# Side-chain replacements in a nanobody against LgrE

The target is linear gramicidin dehydrogenase LgrE, or possibly one domain of it. Its site combines a largely hydrophobic helical face with neighbouring loops that carry aromatic, polar and charged residues.

Target sequence: MADDRPVRLHCFAHSGGASPFQNWTVDVGPGVVPVPVLLPGGERRPGEPRVTTHEALIADLLPHFTDVGREPYVLYGHGLGAMVALCVTRALHEAGLPGPALLAVAAWPPPPAPADLPDTRGATDDELLQRLSSRGGVPLTSDEGVWLRAALPVIRADMELAESLHAALGRPSPAGPLRTPLLVISSQENPLARDSATGDWQAWTQGPIHSRTVPGRHFFSGSHELPRLLGRACRVVRRVEAQPVPVG

Starting nanobody (VHH): QVQLVETGGGLVQPGGSLRLSCTASGFTFSEGYMNWVRQAPGKGLEWLSLITPGSGIISYADSVKGRFTISRDNAKNTLYLQMNSLQPDDTAVYFCARLDISLNPDGVSVKPHWGQGTQVTVSS

A model of the two together, with the target as the first chain:
């Protein structure tokens, strides 16, 4: 007897909002419900203080996942959202609570990488802009440079959170590695894919690691193939979790 | 599909005021990082102001600080720019824009969606 309950796919955008996933319901396919994870001070939580530390993030998010522990669920995150999803998974593991049946990550290397995040503390806007311009190859005099300058206050807040998550994830966990299976998603349009990236993720889990490559850049904006892949992965999770209990 | 429609431009004398409006559709406006930019004849884009979804961050370019005020009405899906003390150098096409902003290990991705613009002309 197939279980008809859908698998919840909790989606962590880099921005902490829902916009990147707005068209995913069709593409994930039957039996899967995409559920955007919303951060304080973000798109759908105006008026709440923006979270910029690991501790505040976990205090806000963790309670939402203790109520879903009886049914299998999947976490997906891209960019900073990948690190948020990893922090939630580790927090559940450290608490002895049921974690996701699968953690899917994209567009961010496994901690302790990246080692060279720009330090925003004490940097002026001009200093930060120069660092971002040089790193990204975006001339500040170009139209793209105008949009970079426009985005700087938001970028600074995101970098502060990224620095806090990076520091927290760089410390060893007393609970040891996760048991959660990982799905590491790479972009076809990144010709400098780090061949060892999947291996570096293995330090994070005793579970299996799967690798998949799909088309897309910058968090796979507009991709139909990414949500289709995630939908298939969720249906595999549902089938595996429905297996009969061994007699013994 | 994102659609942004600017209105409220026109001819105004130096020292005058105008209020621009931008009506949004095709996305959840209350979640948008909204901006005003302008382009004077024969010149590049100039960023003017940003307002975040909850209005928790509001930022202005030095050239307009103290003269221009950005605001939003999320119930009406509308962005505003109040422009005071206008001078001939403010003559430009004014555009409303939504930014998609991402930080990643290789850098930052900022993708604009912007409208057709509204002409503002400041002259005697």

Every structure and outcome described here is computed, and none rests on a binding measurement. Numbering is sequential along each chain and follows no antibody scheme.

In the starting model, the binder's framework and CDR3 surround target Trp147. The middle of CDR3 reaches target Trp108, while CDR1 lies beside target Ser19, Glu43 and Arg44. All replacements are in the binder, and each variant is built from and compared with the reference, meaning the best design so far.

## The helical face and the surrounding loops

I101V, in CDR3, leaves predicted binding about the same. Valine is one methylene group smaller than isoleucine but still rests against target Ala151 and Val154, which suggests that either branched side chain serves this patch. The starting design remains the reference.

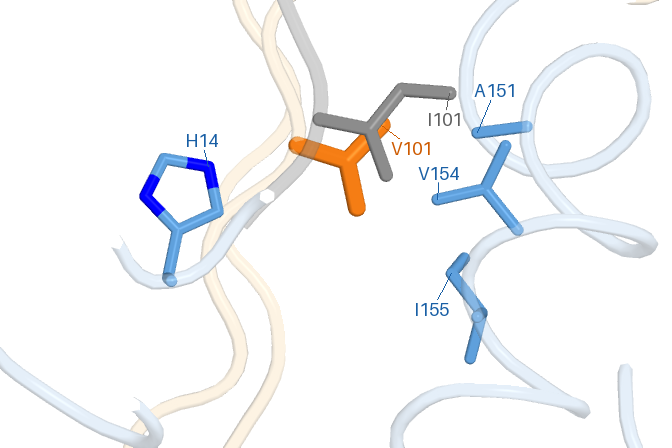
I101V beside target His14, Ala151, Val154 and Ile155, with the old side chain in gray, the new one in orange and target residues in blue. Dashes in these pictures mark polar contacts in a single prediction; the text follows the consensus of the predictions, so the two can differ.

Y33I+P53K+P105E+P112W, spanning all three CDRs, is predicted to bind much more weakly and is discarded. In the reference, binder Tyr33 contacts target Val154, Pro105 meets target Trp108 and Pro109, and Pro112 lies against target Trp147, while Pro53 only grazes the target. The variant cannot be placed reliably, so its contacts are unknown. Exchanging three prolines for charged or bulky residues may disturb the loops, but no single replacement can be blamed.

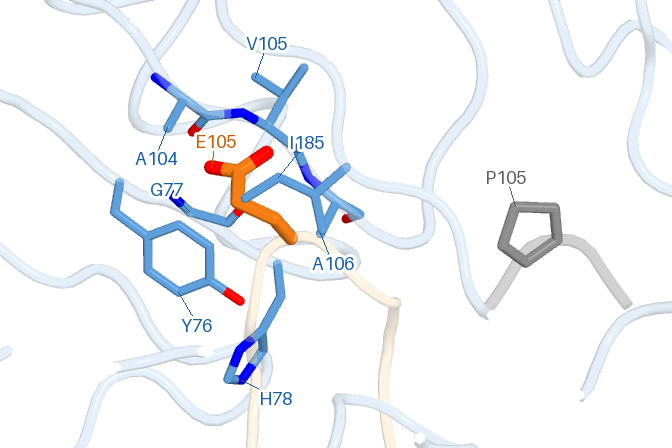
P105E, with the variant laid onto the reference pose, near target Tyr76, Gly77, His78 and Ala106.

I57S+V108L+S109D+P112I also gives much weaker predicted binding and is dropped. Beforehand, CDR2 Ile57 touches target Pro153. In CDR3, Val108 fits among target Leu132, Leu148 and Ile155, Ser109 just reaches target His218, and Pro112 contacts target Trp147. Three hydrophobic contact residues thus change together, which could spoil the fit, although no dependable pose emerges to show a cause.

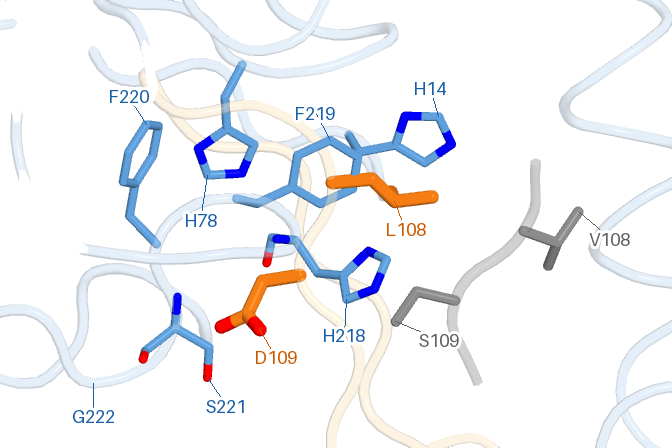
V108L+S109D, with the variant laid onto the reference pose, near target His14, His78, His218, Phe219 and Phe220.

With I57W in CDR2, the nanobody is predicted to bind about as tightly as before. Tryptophan contacts target Pro153 just as isoleucine does, and its larger ring finds no further partner. A new hydrogen bond from binder Tyr33 to target Arg50 brings no evident benefit, and Ile57 stays.

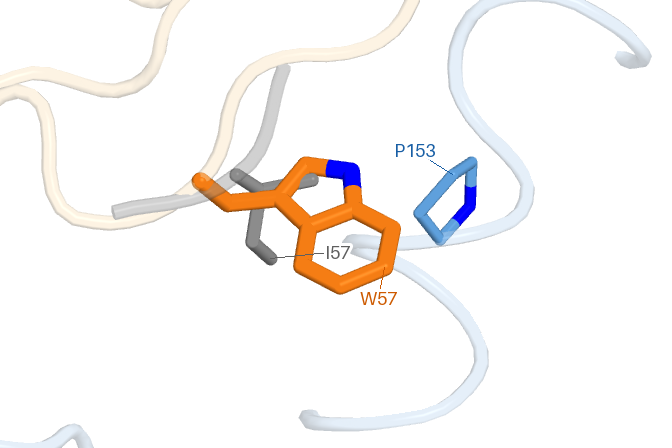
I57W beside target Pro153.

The variant S30Y+N35G+S59R+S102F is predicted to bind more weakly and is not kept. In CDR1, Tyr30 gains contact with target Pro20 and Ser221, while position 35 stays marginal. CDR2 Arg59 hydrogen-bonds to the backbone of target Ala150. However, CDR3 Phe102 loses the contacts that serine makes with target His14 and Phe219, and the pose shifts, separating binder Leu45 from target Trp147. The disturbed fit may outweigh the gains, though the replacements cannot be judged separately.

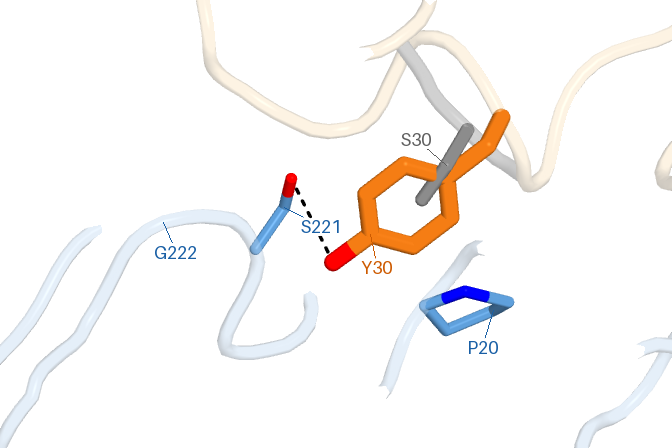
S30Y, with the earlier binder laid onto the new pose, near target Pro20, Ser221 and Gly222.

Y33F, in CDR1, makes no appreciable difference to predicted binding. The ring still lies against target Val154, so the tyrosine hydroxyl appears dispensable. Binder Thr28 and Ser30 gain hydrogen bonds to target Gln22 and Glu43, respectively, without a net advantage. The reference is unchanged.

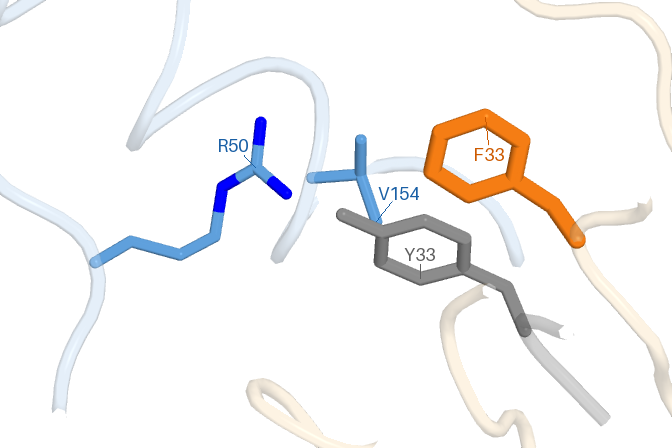
Y33F beside target Arg50 and Val154.

## CDR3 and the target loops

P105G, in the middle of CDR3, is predicted to bind more tightly and becomes the reference. Proline rests on target Trp108 and Pro109 and makes a backbone hydrogen bond to target Arg135. Glycine instead forms backbone-to-backbone hydrogen bonds with target Ala107 and Asp116. Nearby, binder Leu103 gains packing and a backbone hydrogen bond with target Leu80, and binder Asn104 meets target Ala107. Glycine has the amide hydrogen that proline lacks and allows more backbone conformations, which probably lets this segment settle against the target's main chain.

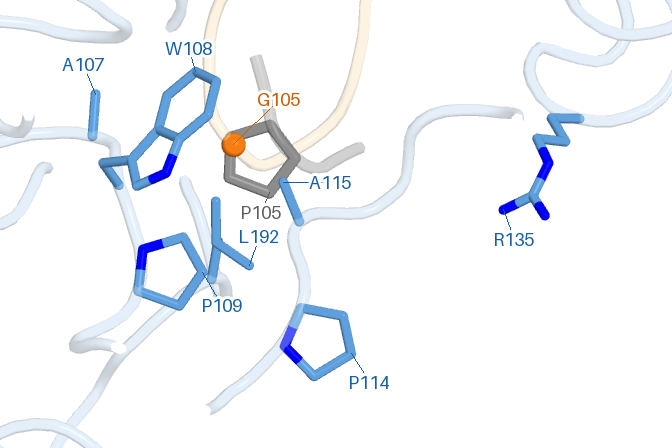
P105G among target Ala107, Trp108, Pro109, Arg135 and Leu192.

L103Y, two residues away, is predicted to bind more weakly. In the reference, the leucine sits among target Leu80, Trp108, Leu117, Asp158 and Met159. Tyrosine hydrogen-bonds to target Asp158 and touches target His14, Ile155 and Phe219, but gives up leucine's other partners and the backbone bond to Leu80. This mostly nonpolar pocket seems to suit an aliphatic side chain better than a long, polar-tipped ring, and leucine is retained.

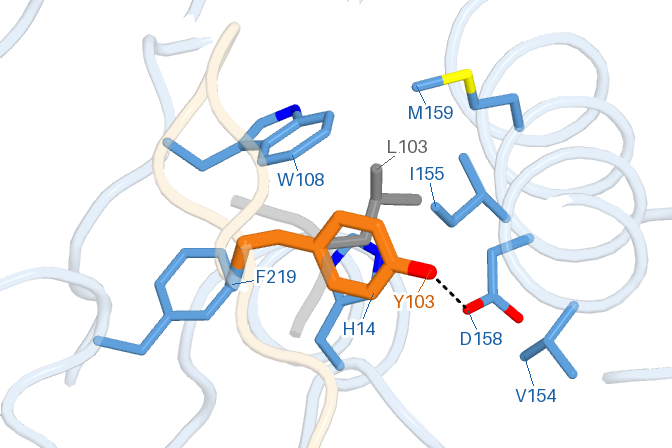
L103Y among target His14, Trp108, Ile155, Asp158, Met159 and Phe219.

S109D, now made alone in CDR3, gives tighter predicted binding and joins P105G in the reference. Serine has no stable partner, whereas aspartate hydrogen-bonds to target Asn190 and His218 and lies against target Phe220. The carboxylate plausibly reaches donors that the shorter serine cannot. The same replacement appears in the unfavorable I57S+V108L+S109D+P112I variant, so companion replacements or a different background can hide a useful change.

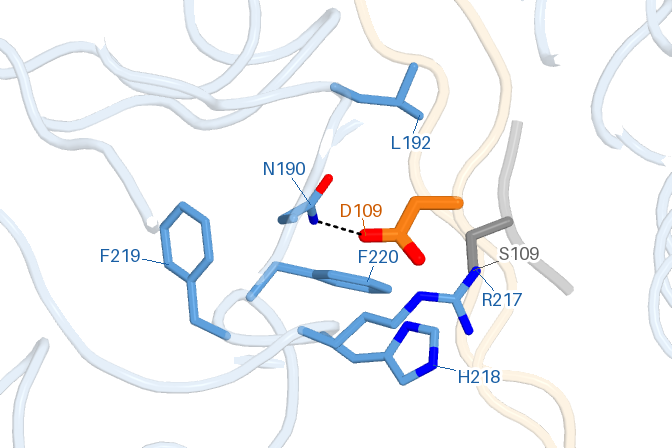
S109D beside target Asn190, His218 and Phe220.

## The CDR1 edge and the length of CDR3

E31D+Y33W+G105F+V110F is predicted to bind much more weakly and is set aside. In CDR1, Asp31 keeps glutamate's contacts with target Glu43 and Arg44, and Trp33 stays on target Val154. In CDR3, Phe105 retains the backbone bond to target Ala107 while adding target Trp108 and Pro109, and Phe110 extends from target Trp147 to Glu144 and Leu148. Binder Asp100 and Asp109 lose hydrogen bonds to target Ser221 and Asn190, respectively. These contacts do not explain so large a decline, though strain from the added bulk is possible.

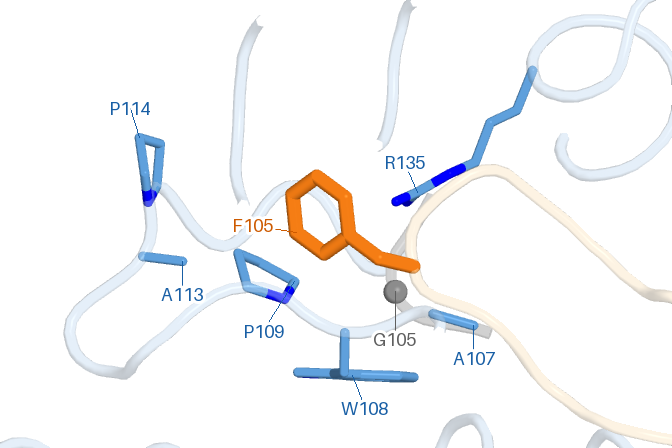
G105F among target Ala107, Trp108, Pro109 and Arg135.

Predicted binding is essentially unchanged by E31G in CDR1. Glutamate forms a salt bridge with target Arg44 but also sits near the like charge of target Glu43. Glycine removes both the attraction and the repulsion, which may roughly cancel. The replacement is not carried forward.

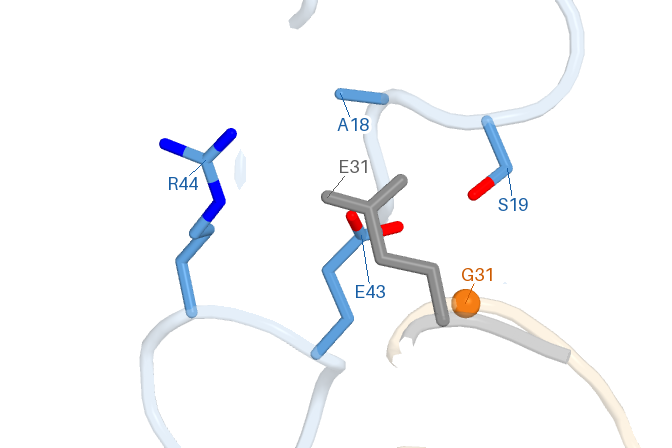
E31G near target Ala18, Ser19, Glu43 and Arg44.

With N104S in CDR3, the design is predicted to bind more weakly, so asparagine stays. Asparagine contacts target Ala107 and Leu192, whereas serine reaches only Ala107 and probably fills the space less well. The hydrogen bond from binder Asp100 to target Ser221 also disappears, but E31G loses it without a net penalty, making it a less likely cause.

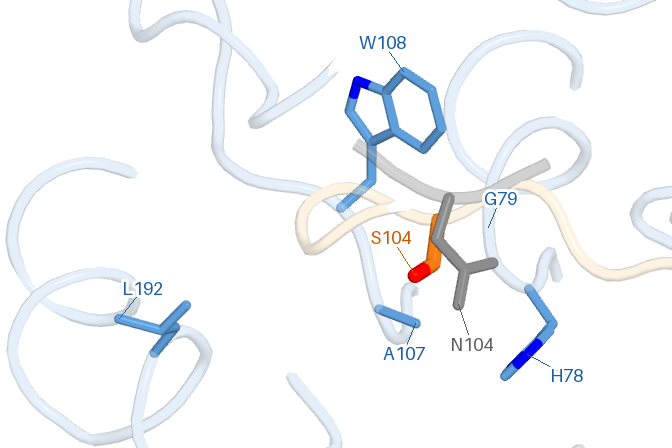
N104S near target His78, Ala107, Trp108 and Leu192.

Much weaker binding is predicted for F27N+E31V+G54Y+P112L, which is rejected. In the reference, CDR1 Phe27 and CDR2 Gly54 only skim the target, Glu31 pairs with target Arg44, and Pro112 adjoins target Trp147. The variant yields no trustworthy pose. All three variants that replace binder Pro112 share this result, suggesting that the proline supports the base of CDR3, although it is never replaced alone.

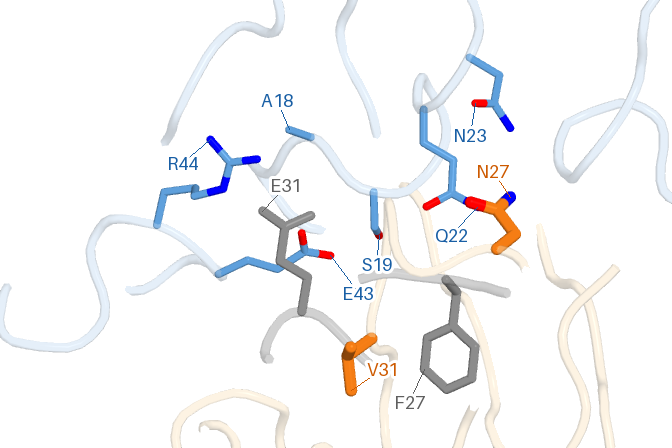
F27N+E31V, with the variant laid onto the reference pose, near target Ser19, Gln22, Glu43 and Arg44.

D100H+N104W+G105F+V108I, entirely within CDR3, is likewise predicted to bind much more weakly and is not adopted. Binder His100 loses aspartate's contacts with target Phe220 and Ser221, and Ile108 lacks valine's contact with target Leu148. Binder Trp104 reaches target His218 and Phe220, while Phe105 meets target Trp108, Pro109 and Leu192 but forfeits the backbone bond to Ala107. Adjacent large rings may crowd the loop. Both variants containing G105F fare poorly, but neither isolates it.

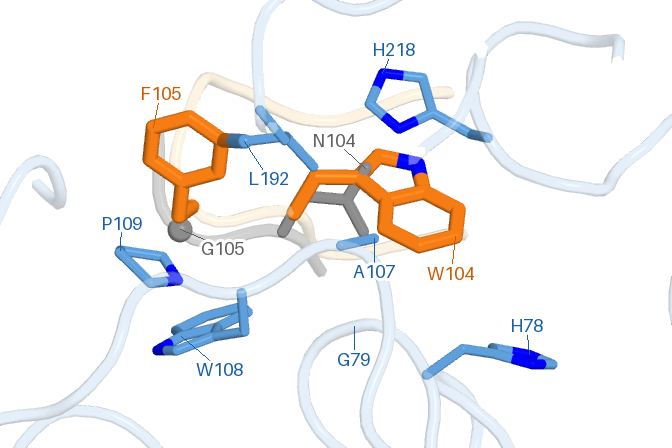
N104W+G105F among target Ala107, Trp108, Pro109, Leu192 and His218.

E31D+Y33N+T52S+V110F is predicted to bind more tightly and becomes the reference. Binder Asp31 leaves target Glu43 and Arg44 and hydrogen-bonds to the backbone of target Ser19. Binder Asn33 keeps only a glancing contact with target Val154, and CDR2 Ser52 loses threonine's faint one, while binder Ile57 now covers target Pro153 and Val154. Where binder Val110 touches only target Trp147, phenylalanine adds Glu144 and Leu148.

Because E31D and V110F also occur in the unfavorable variant with Y33W and G105F, their company evidently matters. A smaller residue at position 33 may let CDR1 and CDR2 resettle, but the gain belongs to the four replacements together.

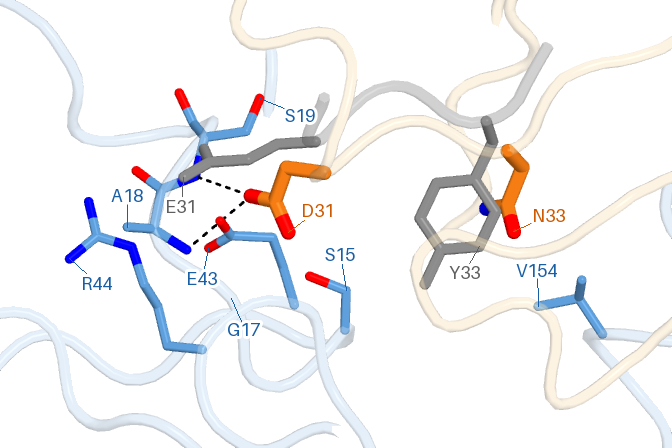
E31D+Y33N near target Ser19, Glu43, Arg44 and Val154.

## The whole interface

The best design overall is E31D+Y33N+T52S+P105G+S109D+V110F. It is predicted to bind much more tightly than the starting nanobody, and its interface is modelled with confidence.

Final sequence: QVQLVETGGGLVQPGGSLRLSCTASGFTFSDGNMNWVRQAPGKGLEWLSLISPGSGIISYADSVKGRFTISRDNAKNTLYLQMNSLQPDDTAVYFCARLDISLNGDGVDFKPHWGQGTQVTVSS

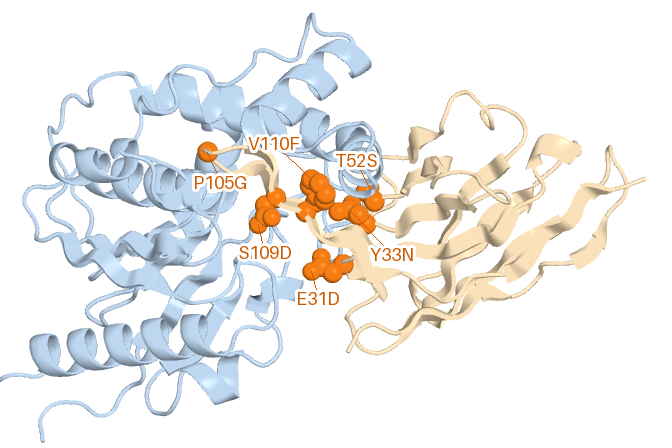
The whole final complex, with the target in pale blue, the binder in pale orange and side chains that differ from the start as orange spheres.

The predictions favor a hydrophobic enclosure for target Trp147, supplied by binder Val37, Leu45, Ala97, Leu99, Phe110, Pro112 and Trp114, with Val108 against target Leu132, Leu148 and Ile155. Nearby binder positions are more tolerant: 101 accepts isoleucine or valine, and 57 isoleucine or tryptophan.

The clearest predicted preferences, each supported by a single replacement, lie in CDR3. They are leucine over tyrosine at 103, asparagine over serine at 104, glycine over proline at 105 for backbone pairing with target Ala107, and aspartate over serine at 109 beside target His218. The polar CDR1 pair Asp31 and Asn33 is supported only in combination with Ser52 and Phe110.

On the less direct evidence of combined replacements, the predictions disfavor large aromatic residues at binder positions 102, 104 and 105, and the loss of Pro112. Extra contacts alone are a poor guide, since the favored designs pair hydrophobic packing on the target's helical face with a compact CDR3 segment that can approach the target's backbone.